Interviewer: The target is a metal-dependent phosphohydrolase from Halobacteriales, possibly just one domain of it.

Target sequence: MGESGPETGFIDTYTGERFHPLDPEPATIRLEDIAQGLANTCRYSGQCRFFYSVGLHSLYVSEEVARDHGPLVQLYGLLHDASEAYLADVPGPVKNGFSDYQAAENRIQNAVWTAFDLSDPDETETTAVKEADVRLLHYEADTLIPTNDWTEAQDDVDYDLKVDSRSDIRERFVERGQSLLRDIEAA

Starting binder: GDSDSALFFLLQDFLSSYDDDDDLMLAIKAALKNLVGVDGSIEKDGDNYTIEADGVEFEYDSSSSNSDDYDDFVERVTSFIAERARERRRRRRR

A model of the two together, with the target as the first chain:
Amino acid sequence: MGESGPETGFIDTYTGERFHPLDPEPATIRLEDIAQGLANTCRYSGQCRFFYSVGLHSLYVSEEVARDHGPLVQLYGLLHDASEAYLADVPGPVKNGFSDYQAAENRIQNAVWTAFDLSDPDETETTAVKEADVRLLHYEADTLIPTNDWTEAQDDVDYDLKVDSRSDIRERFVERGQSLLRDIEAA
Amino acid sequence: GDSDSALFFLLQDFLSSYDDDDDLMLAIKAALKNLVGVDGSIEKDGDNYTIEADGVEFEYDSSSSNSDDYDDFVERVTSFIAERARERRRRRRR
Repeated sequence: MGESGPETGFIDTYTGERFHPLDPEPATIRLEDIAQGLANTCRYSGQCRFFYSVGLHSLYVSEEVARDHGPLVQLYGLLHDASEAYLADVPGPVKNGFSDYQAAENRIQNAVWTAFDLSDPDETETTAVKEADVRLLHYEADTLIPTNDWTEAQDDVDYDLKVDSRSDIRERFVERGQSLLRDIEAA
Repeated sequence: GDSDSALFFLLQDFLSSYDDDDDLMLAIKAALKNLVGVDGSIEKDGDNYTIEADGVEFEYDSSSSNSDDYDDFVERVTSFIAERARERRRRRRR
């Protein structure tokens, strides 16, 4: 969190934007900053077998959605955790006691949709992303958690979860987001 | 139930991440479909949500100001899903 005082604090983002987490302006949101923050944030509070970033997870949710859905829903999948680029990945049970934190996350996510000229996803789009997320959750638990009693690999899910290069994840995230944005414009 | 399994804790974290009750219900329905293989039915009557799946019913009053009610609901649903998912996987192995 940035400087405190009578105004909301800010953070300096990877691309040099002054971003206010408690009063987010869409004009300060960059795909590159989202990719950087997510690529460097480990899922499962770091308790997994090896580093597995929110950025890589988001790439795989987008790819999983692509099985049955077009570029718009794929982009919703890619960006569904975008607020975590700015606020980190806080476990749900912890967040439930902090309504101001949840409100801050929601405001950031809405600013992200606005920054990319997207409306909020509808029920069908939301369901598609959540289904992909759950399919990955099952596979991720089986692969990443040492004490997991789920020992079978999913036949129809085969993603490489061990990607060591955060800069590679960031570059892949940016490339996919830009490609999806172009595809949405061309439709 | 099997509330200490890795799947239980990861699923609980997933389901507890939603502050919109409609989104939470959609997430539960997605988990039932993909982990248990059943279609859950969701009914909303004002602020009261009812989920029915595989002969079991869960109710949640979203107008309650008691945060323990939300946490208890998520925990009960999570336990149900985790147990049924493990039973389904054991059956498929046989």

Designer: Every structure and every effect on binding discussed here comes from computation rather than experiment.

Interviewer: The first mutant combines p.Leu10Met, p.Gln12Met and p.Ala31Tyr. In binder helix 1, Leu10 packs against the target's Tyr44, Leu137, Ala141 and Ile145, while Gln12 grazes Pro93. Ala31, in helix 2, rests on the target's Val134. What happens?

Designer: Predicted binding is far weaker, and no reliable arrangement of the complex emerges. Tyrosine may be too bulky for alanine's place, but the three swaps cannot be separated.

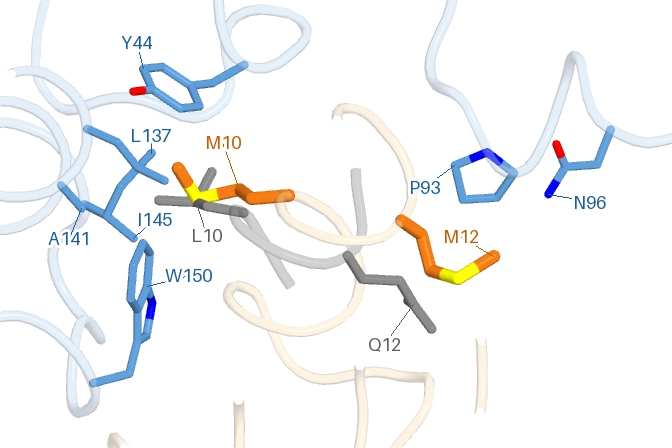
Swaps p.Leu10Met and p.Gln12Met near the target's Tyr44, Pro93 and Leu137, with old side chains gray, new ones orange and target residues blue. Here and below, any dashes link polar atoms that lie close in one sampled model; the discussion ignores those that don't recur across predictions.

Interviewer: What about p.Ala31Ile alone, at that same contact with the target's Val134?

Designer: It comes out far behind in the prediction, again without a trustworthy pose. Both larger residues tried here accompany a collapse, suggesting there is little room beyond a methyl group.

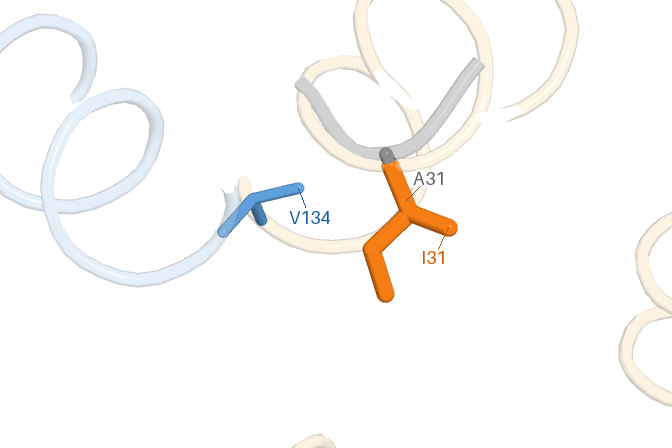
Swap p.Ala31Ile beside the target's Val134.

Interviewer: Next come p.Leu10Lys, p.Tyr70Gln and p.Arg93Tyr. Leu10 occupies its largely nonpolar patch. In binder helix 3, Tyr70 touches the target's Asn96, and Arg93 hydrogen-bonds to Thr151.

Designer: The modelled interface deteriorates sharply, leaving the binder's placement uncertain. Burying lysine's charge in that patch is a plausible cause, though the other swaps may contribute.

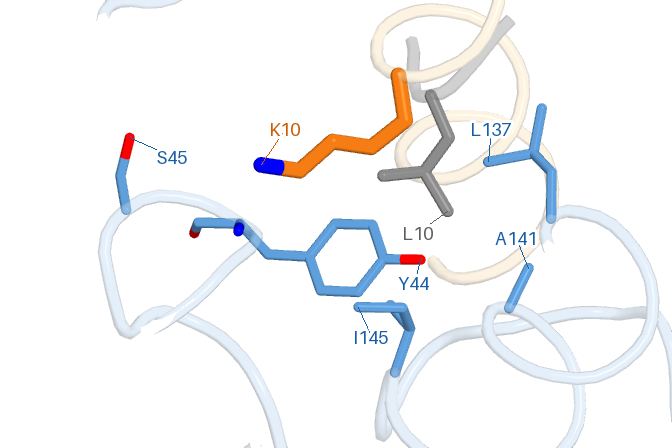
Swap p.Leu10Lys, overlaid on the earlier pose, near the target's Tyr44, Leu137, Ala141 and Ile145.

Interviewer: And p.Leu35Glu? This helix 2 leucine lies against the target's Val134 and His138.

Designer: That is predicted to be very harmful, with no dependable pose. A carboxylate probably pays heavily for shedding water at a site suited to hydrocarbon. The starting sequence remains the working design.

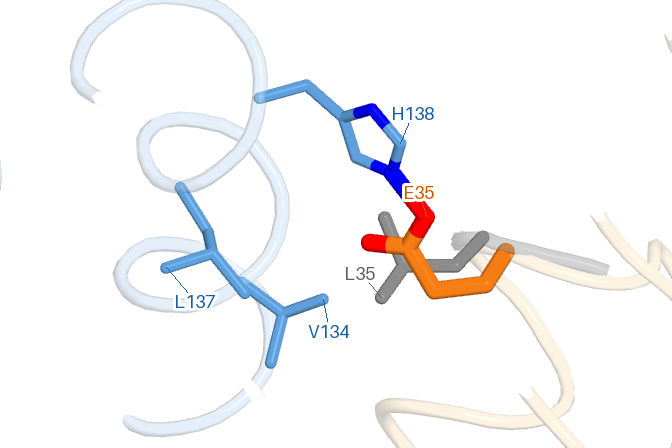
Swap p.Leu35Glu near the target's Val134, Leu137 and His138.

Interviewer: In helix 1, Phe14 packs against the target's Asp133 and Val134. How does p.Phe14Trp fare?

Designer: Predicted affinity increases, and this becomes the working design. Tryptophan keeps those contacts, reaches the target's Lys130 and Leu137, and hydrogen-bonds to Asp133. Its larger ring and NH donor seem suited to this mixed polar and nonpolar surface. The binder's Asp23 also gains a salt bridge to Lys130.

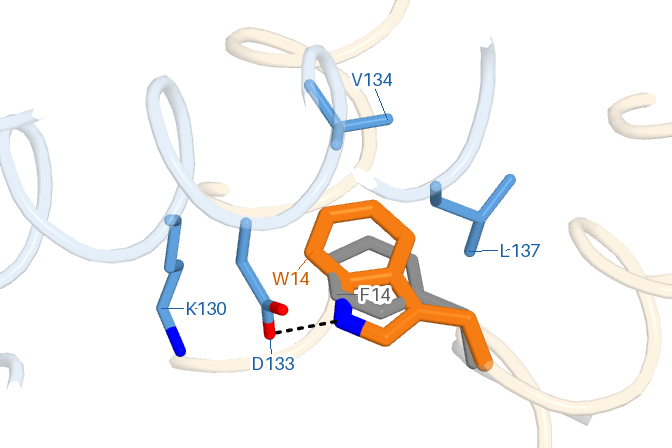
Swap p.Phe14Trp among the target's Lys130, Asp133, Val134 and Leu137.

Interviewer: Loop residue Asp19 touches the target's Gln102 and hydrogen-bonds to Asn106. What does p.Asp19Tyr do?

Designer: Predicted binding is about the same, so the working design stands. Tyrosine still touches Gln102 but loses the hydrogen bond. Perhaps that bond contributes little, or the ring's packing compensates.

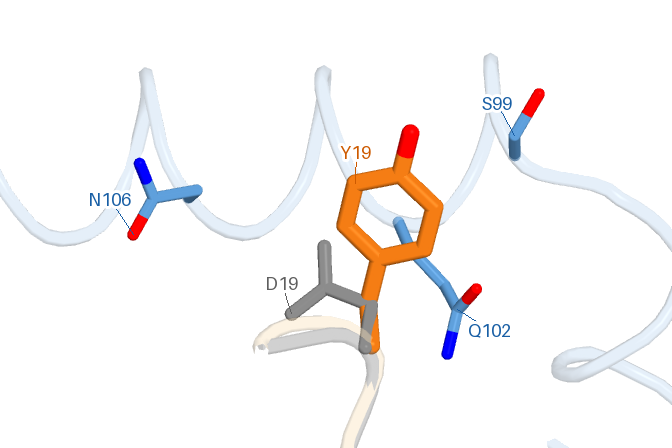
Swap p.Asp19Tyr near the target's Ser99, Gln102 and Asn106.

Interviewer: Then there is p.Leu7Gln, in helix 1, where leucine now contacts the target's His138 and Trp150.

Designer: The mutant comes out behind in the prediction. Glutamine keeps Trp150, touches Ala141 and hydrogen-bonds to Asn148, but leaves His138. Elsewhere, the binder's Tyr18 loses its hydrogen bond to the target's Lys130, and Arg89 its salt bridge to Asp142. The new polar contact apparently cannot repay those losses.

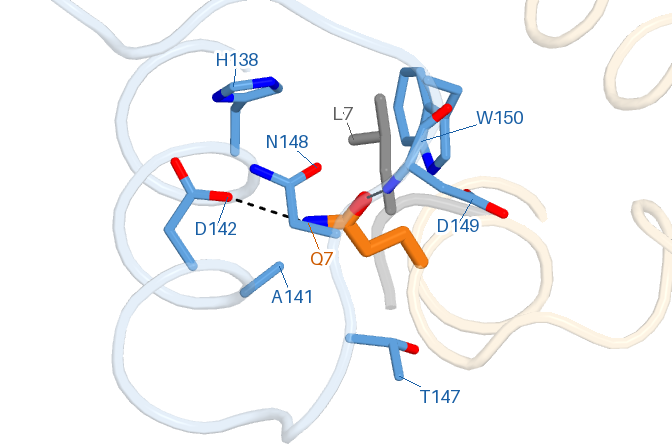
Swap p.Leu7Gln near the target's His138, Ala141, Asn148 and Trp150.

Interviewer: Consider p.Leu10Phe, p.Asp19Tyr and p.Leu35Val together. Leu10 currently touches the target's Tyr44, Leu137, Glu140, Ala141 and Ile145. Asp19 meets Gln102 and Asn106, and Leu35 meets Val134 and His138.

Designer: The modelled interface improves, and all three enter the working design. Phe10 reaches the target's Leu144 in place of Ile145, Tyr19 retains Gln102, and Val35 retains only His138. The binder's Leu11 also gains contact with Leu137. Since Tyr19 alone changes little, I suspect the other swaps, perhaps through the ring filling its patch better, but neither is isolated.

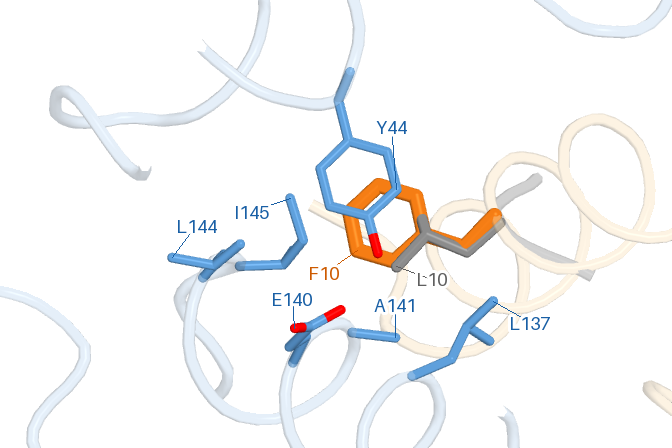
Swap p.Leu10Phe among the target's Tyr44, Leu137, Glu140, Ala141, Leu144 and Ile145.

Interviewer: What if that helix 1 leucine, now against the target's Leu137, changes through p.Leu11Lys?

Designer: Predicted affinity decreases steeply, and no convincing pose remains. Leucine may support both the interface and the binder's own helix packing, roles that a charged side chain would fill poorly.

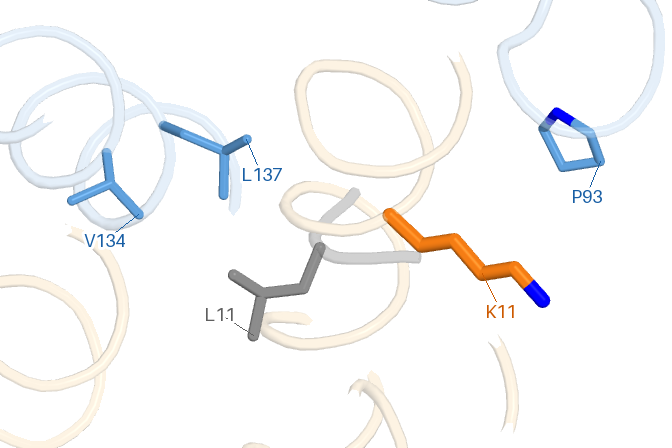
Swap p.Leu11Lys, overlaid on the earlier pose, near the target's Pro93, Val134 and Leu137.

Interviewer: Asp22, in helix 2, has no consistent contact with the target. What comes of p.Asp22Thr?

Designer: It is predicted to be harmless, without earning a place in the working design. Threonine makes no lasting contact either, which probably explains the indifference, although neighboring Asp23 adds packing against the target's Lys130.

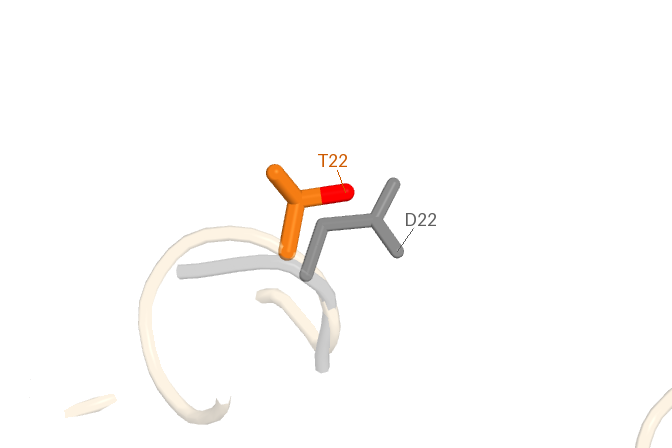
Swap p.Asp22Thr, with no target residue close enough to draw.

Interviewer: And p.Arg93Gln in helix 3? By now the arginine only brushes the target's Glu152.

Designer: Predicted affinity hardly moves, and Arg93 stays. Glutamine has no steady partner on the target, so the charge at this fringe position appears dispensable.

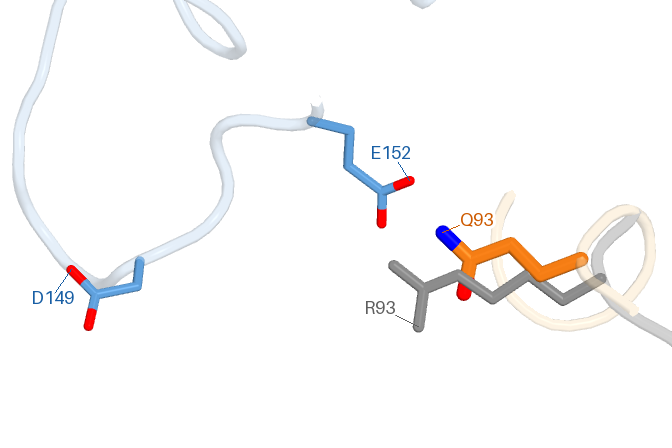
Swap p.Arg93Gln near the target's Asp149 and Glu152.

Interviewer: Asn34, in helix 2, packs against the target's Glu131 and Arg135 and hydrogen-bonds to the latter. How about p.Asn34Gln?

Designer: Predicted binding is weaker. Glutamine adds contact with the target's Val134 but loses the hydrogen bond, while the binder's Lys33 stops packing against Glu131. The longer, flexible side chain may crowd the site with an amide that lacks a partner.

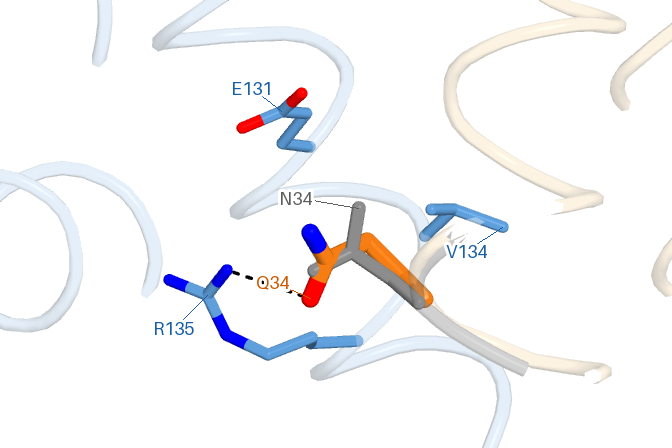
Swap p.Asn34Gln beside the target's Glu131, Val134 and Arg135.

Interviewer: What about p.Ala6Gly, where the helix 1 alanine sits against the target's Ile145?

Designer: The modelled interface deteriorates. Glycine only skims Ala141 and Ile145. Despite some new contacts elsewhere, the binder's Leu7 loses the target's His138 and Ala141, and Leu11 loses Leu137. Removing the methyl group probably costs packing and loosens the helix.

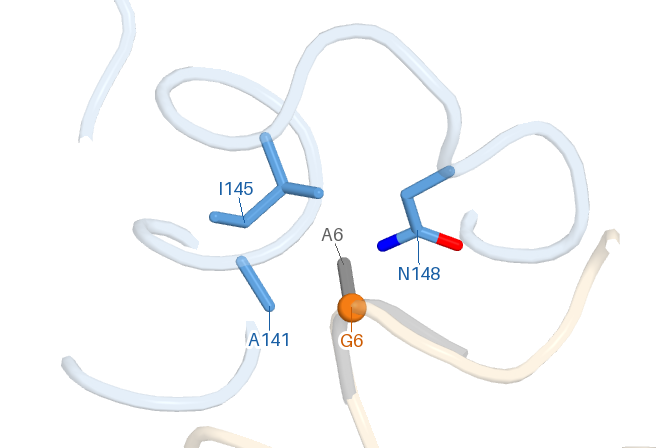
Swap p.Ala6Gly near the target's Ala141, Ile145 and Asn148.

Interviewer: Back to Leu11 and its contact with the target's Leu137: what does p.Leu11Val give?

Designer: It falls far behind in the prediction, with no credible docking arrangement. Valine is nonpolar, but shorter and less comfortable in helices. Taken with lysine, it suggests this position needs leucine's shape as well as its hydrophobicity.

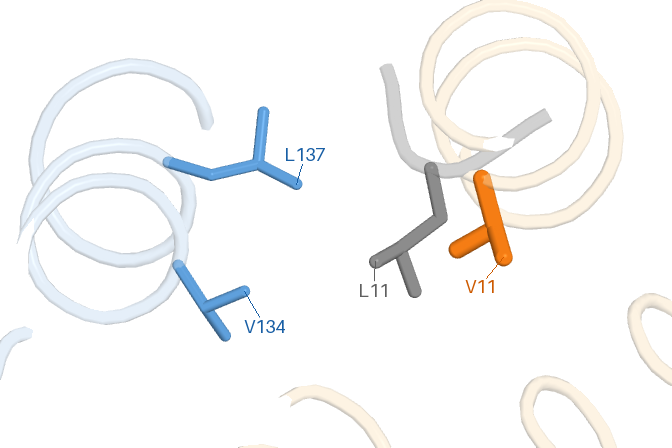
Swap p.Leu11Val near the target's Val134 and Leu137.

Interviewer: Ala30, in helix 2, lies against the target's Lys130 and Glu131. And with p.Ala30Val?

Designer: The swap is predicted to be harmful. Valine touches the same residues, but contacts shift around it. Some form with the target's Trp150 and Val134, while the binder's Leu7 loses Ala141, Trp14 loses packing on Asp133, and Leu26 loses Glu123. The extra bulk may nudge the binder out of its seat.

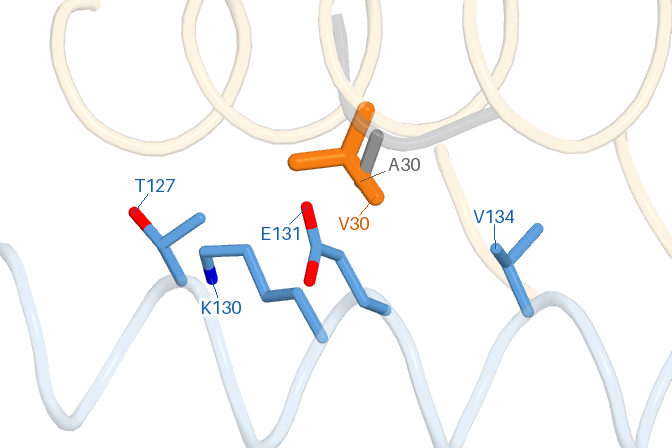
Swap p.Ala30Val near the target's Thr127, Lys130, Glu131 and Val134.

Interviewer: Now take p.Phe10Leu, p.Asp23Ser and p.Lys33Arg. Phe10 fills the patch around the target's Tyr44 and Leu137. In helix 2, Asp23 forms a salt bridge with the target's Lys130, and Lys33 both packs and pairs with Glu131.

Designer: Predicted affinity decreases. Leu10 gives up the target's Glu140 and Leu144 while regaining Ile145. Ser23 scarcely reaches Lys130, and Arg33 keeps the salt bridge without the packing. Any of these losses could be responsible.

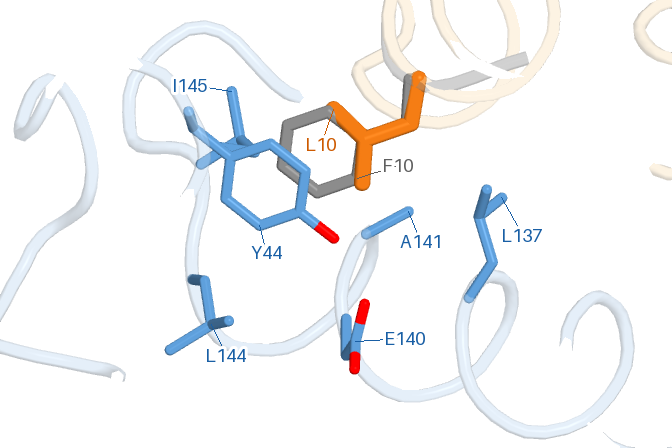
Swap p.Phe10Leu among the target's Tyr44, Leu137, Glu140, Ala141, Leu144 and Ile145.

Interviewer: Asn34 still touches the target's Glu131 and hydrogen-bonds to Arg135. How does p.Asn34Val compare?

Designer: Predicted binding is stronger, and valine joins the working design. It packs against the target's Glu131, Val134 and Arg135 without the hydrogen bond, while the binder's Phe10 leaves Leu144. Glutamine reaches the same residues yet fares worse, so the benefit likely comes from a compact nonpolar group meeting Val134 and the hydrocarbon stems of its charged neighbors.

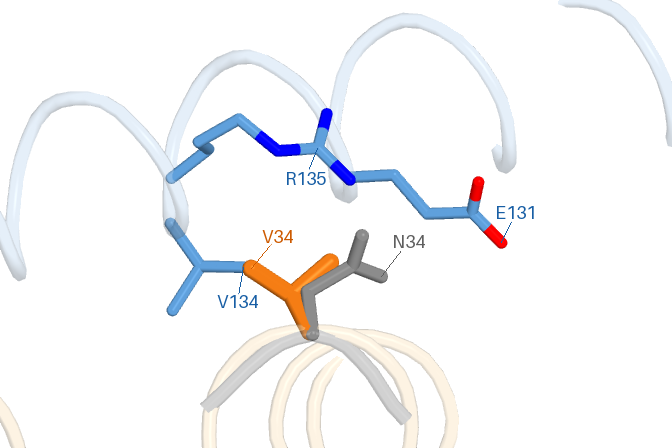
Swap p.Asn34Val beside the target's Glu131, Val134 and Arg135.

Interviewer: Ser3, early in helix 1, makes only glancing contact with the target's Asp142. What about p.Ser3Ala?

Designer: The modelled interface is about as good as before, so serine stays. Alanine finds no regular partner, and Phe10's renewed contact with the target's Leu144 brings no evident benefit.

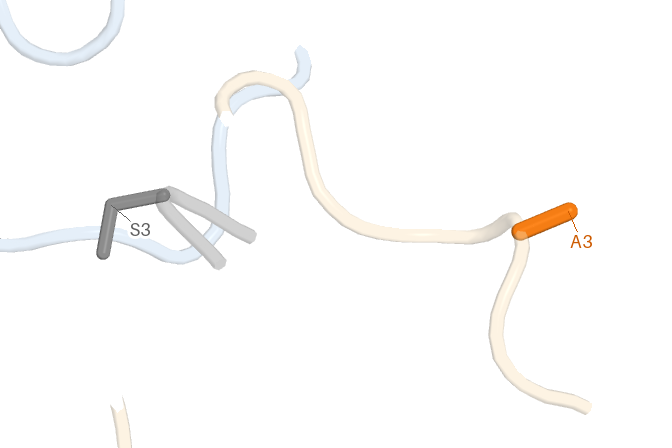
Swap p.Ser3Ala, with the old binder overlaid on the new pose and no target residue close enough to draw.

Interviewer: Which design is best overall?

Designer: The one carrying p.Leu10Phe, p.Phe14Trp, p.Asp19Tyr, p.Asn34Val and p.Leu35Val. It comes out far ahead of the start in the prediction, with a confidently modelled interface.

Final binder: GDSDSALFFFLQDWLSSYYDDDDLMLAIKAALKVVVGVDGSIEKDGDNYTIEADGVEFEYDSSSSNSDDYDDFVERVTSFIAERARERRRRRRR

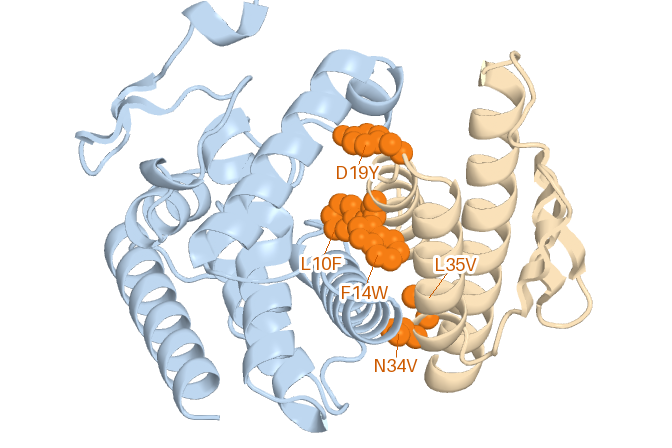
The whole final complex, with the target pale blue, the binder pale orange and side chains that differ from the start as orange spheres.

Interviewer: So what does this target want from a binder?

Designer: The predictions favor close packing by binder helices 1 and 2 along the target helix spanning Lys130 to Ala141. Tryptophan at binder position 14 combines broad packing with a hydrogen bond to the target's Asp133, and a compact valine at 34 suits the surface around Val134. Leucine is preferred at 7 and 11, and alanine at 6, 30 and 31. Phenylalanine at 10 and valine at 35 fit, though their support comes only from combined swaps.

Around that core, the binder's Asp23 and Lys33 pair with the target's Lys130 and Glu131, with their individual value untested. Positions 3, 19, 22 and 93 tolerate the single swaps tried. The predictions argue against charge at 11, 35 and probably 10, extra bulk at 30 and 31, glutamine at 7 or 34, and trimming side chains at 6 or 11.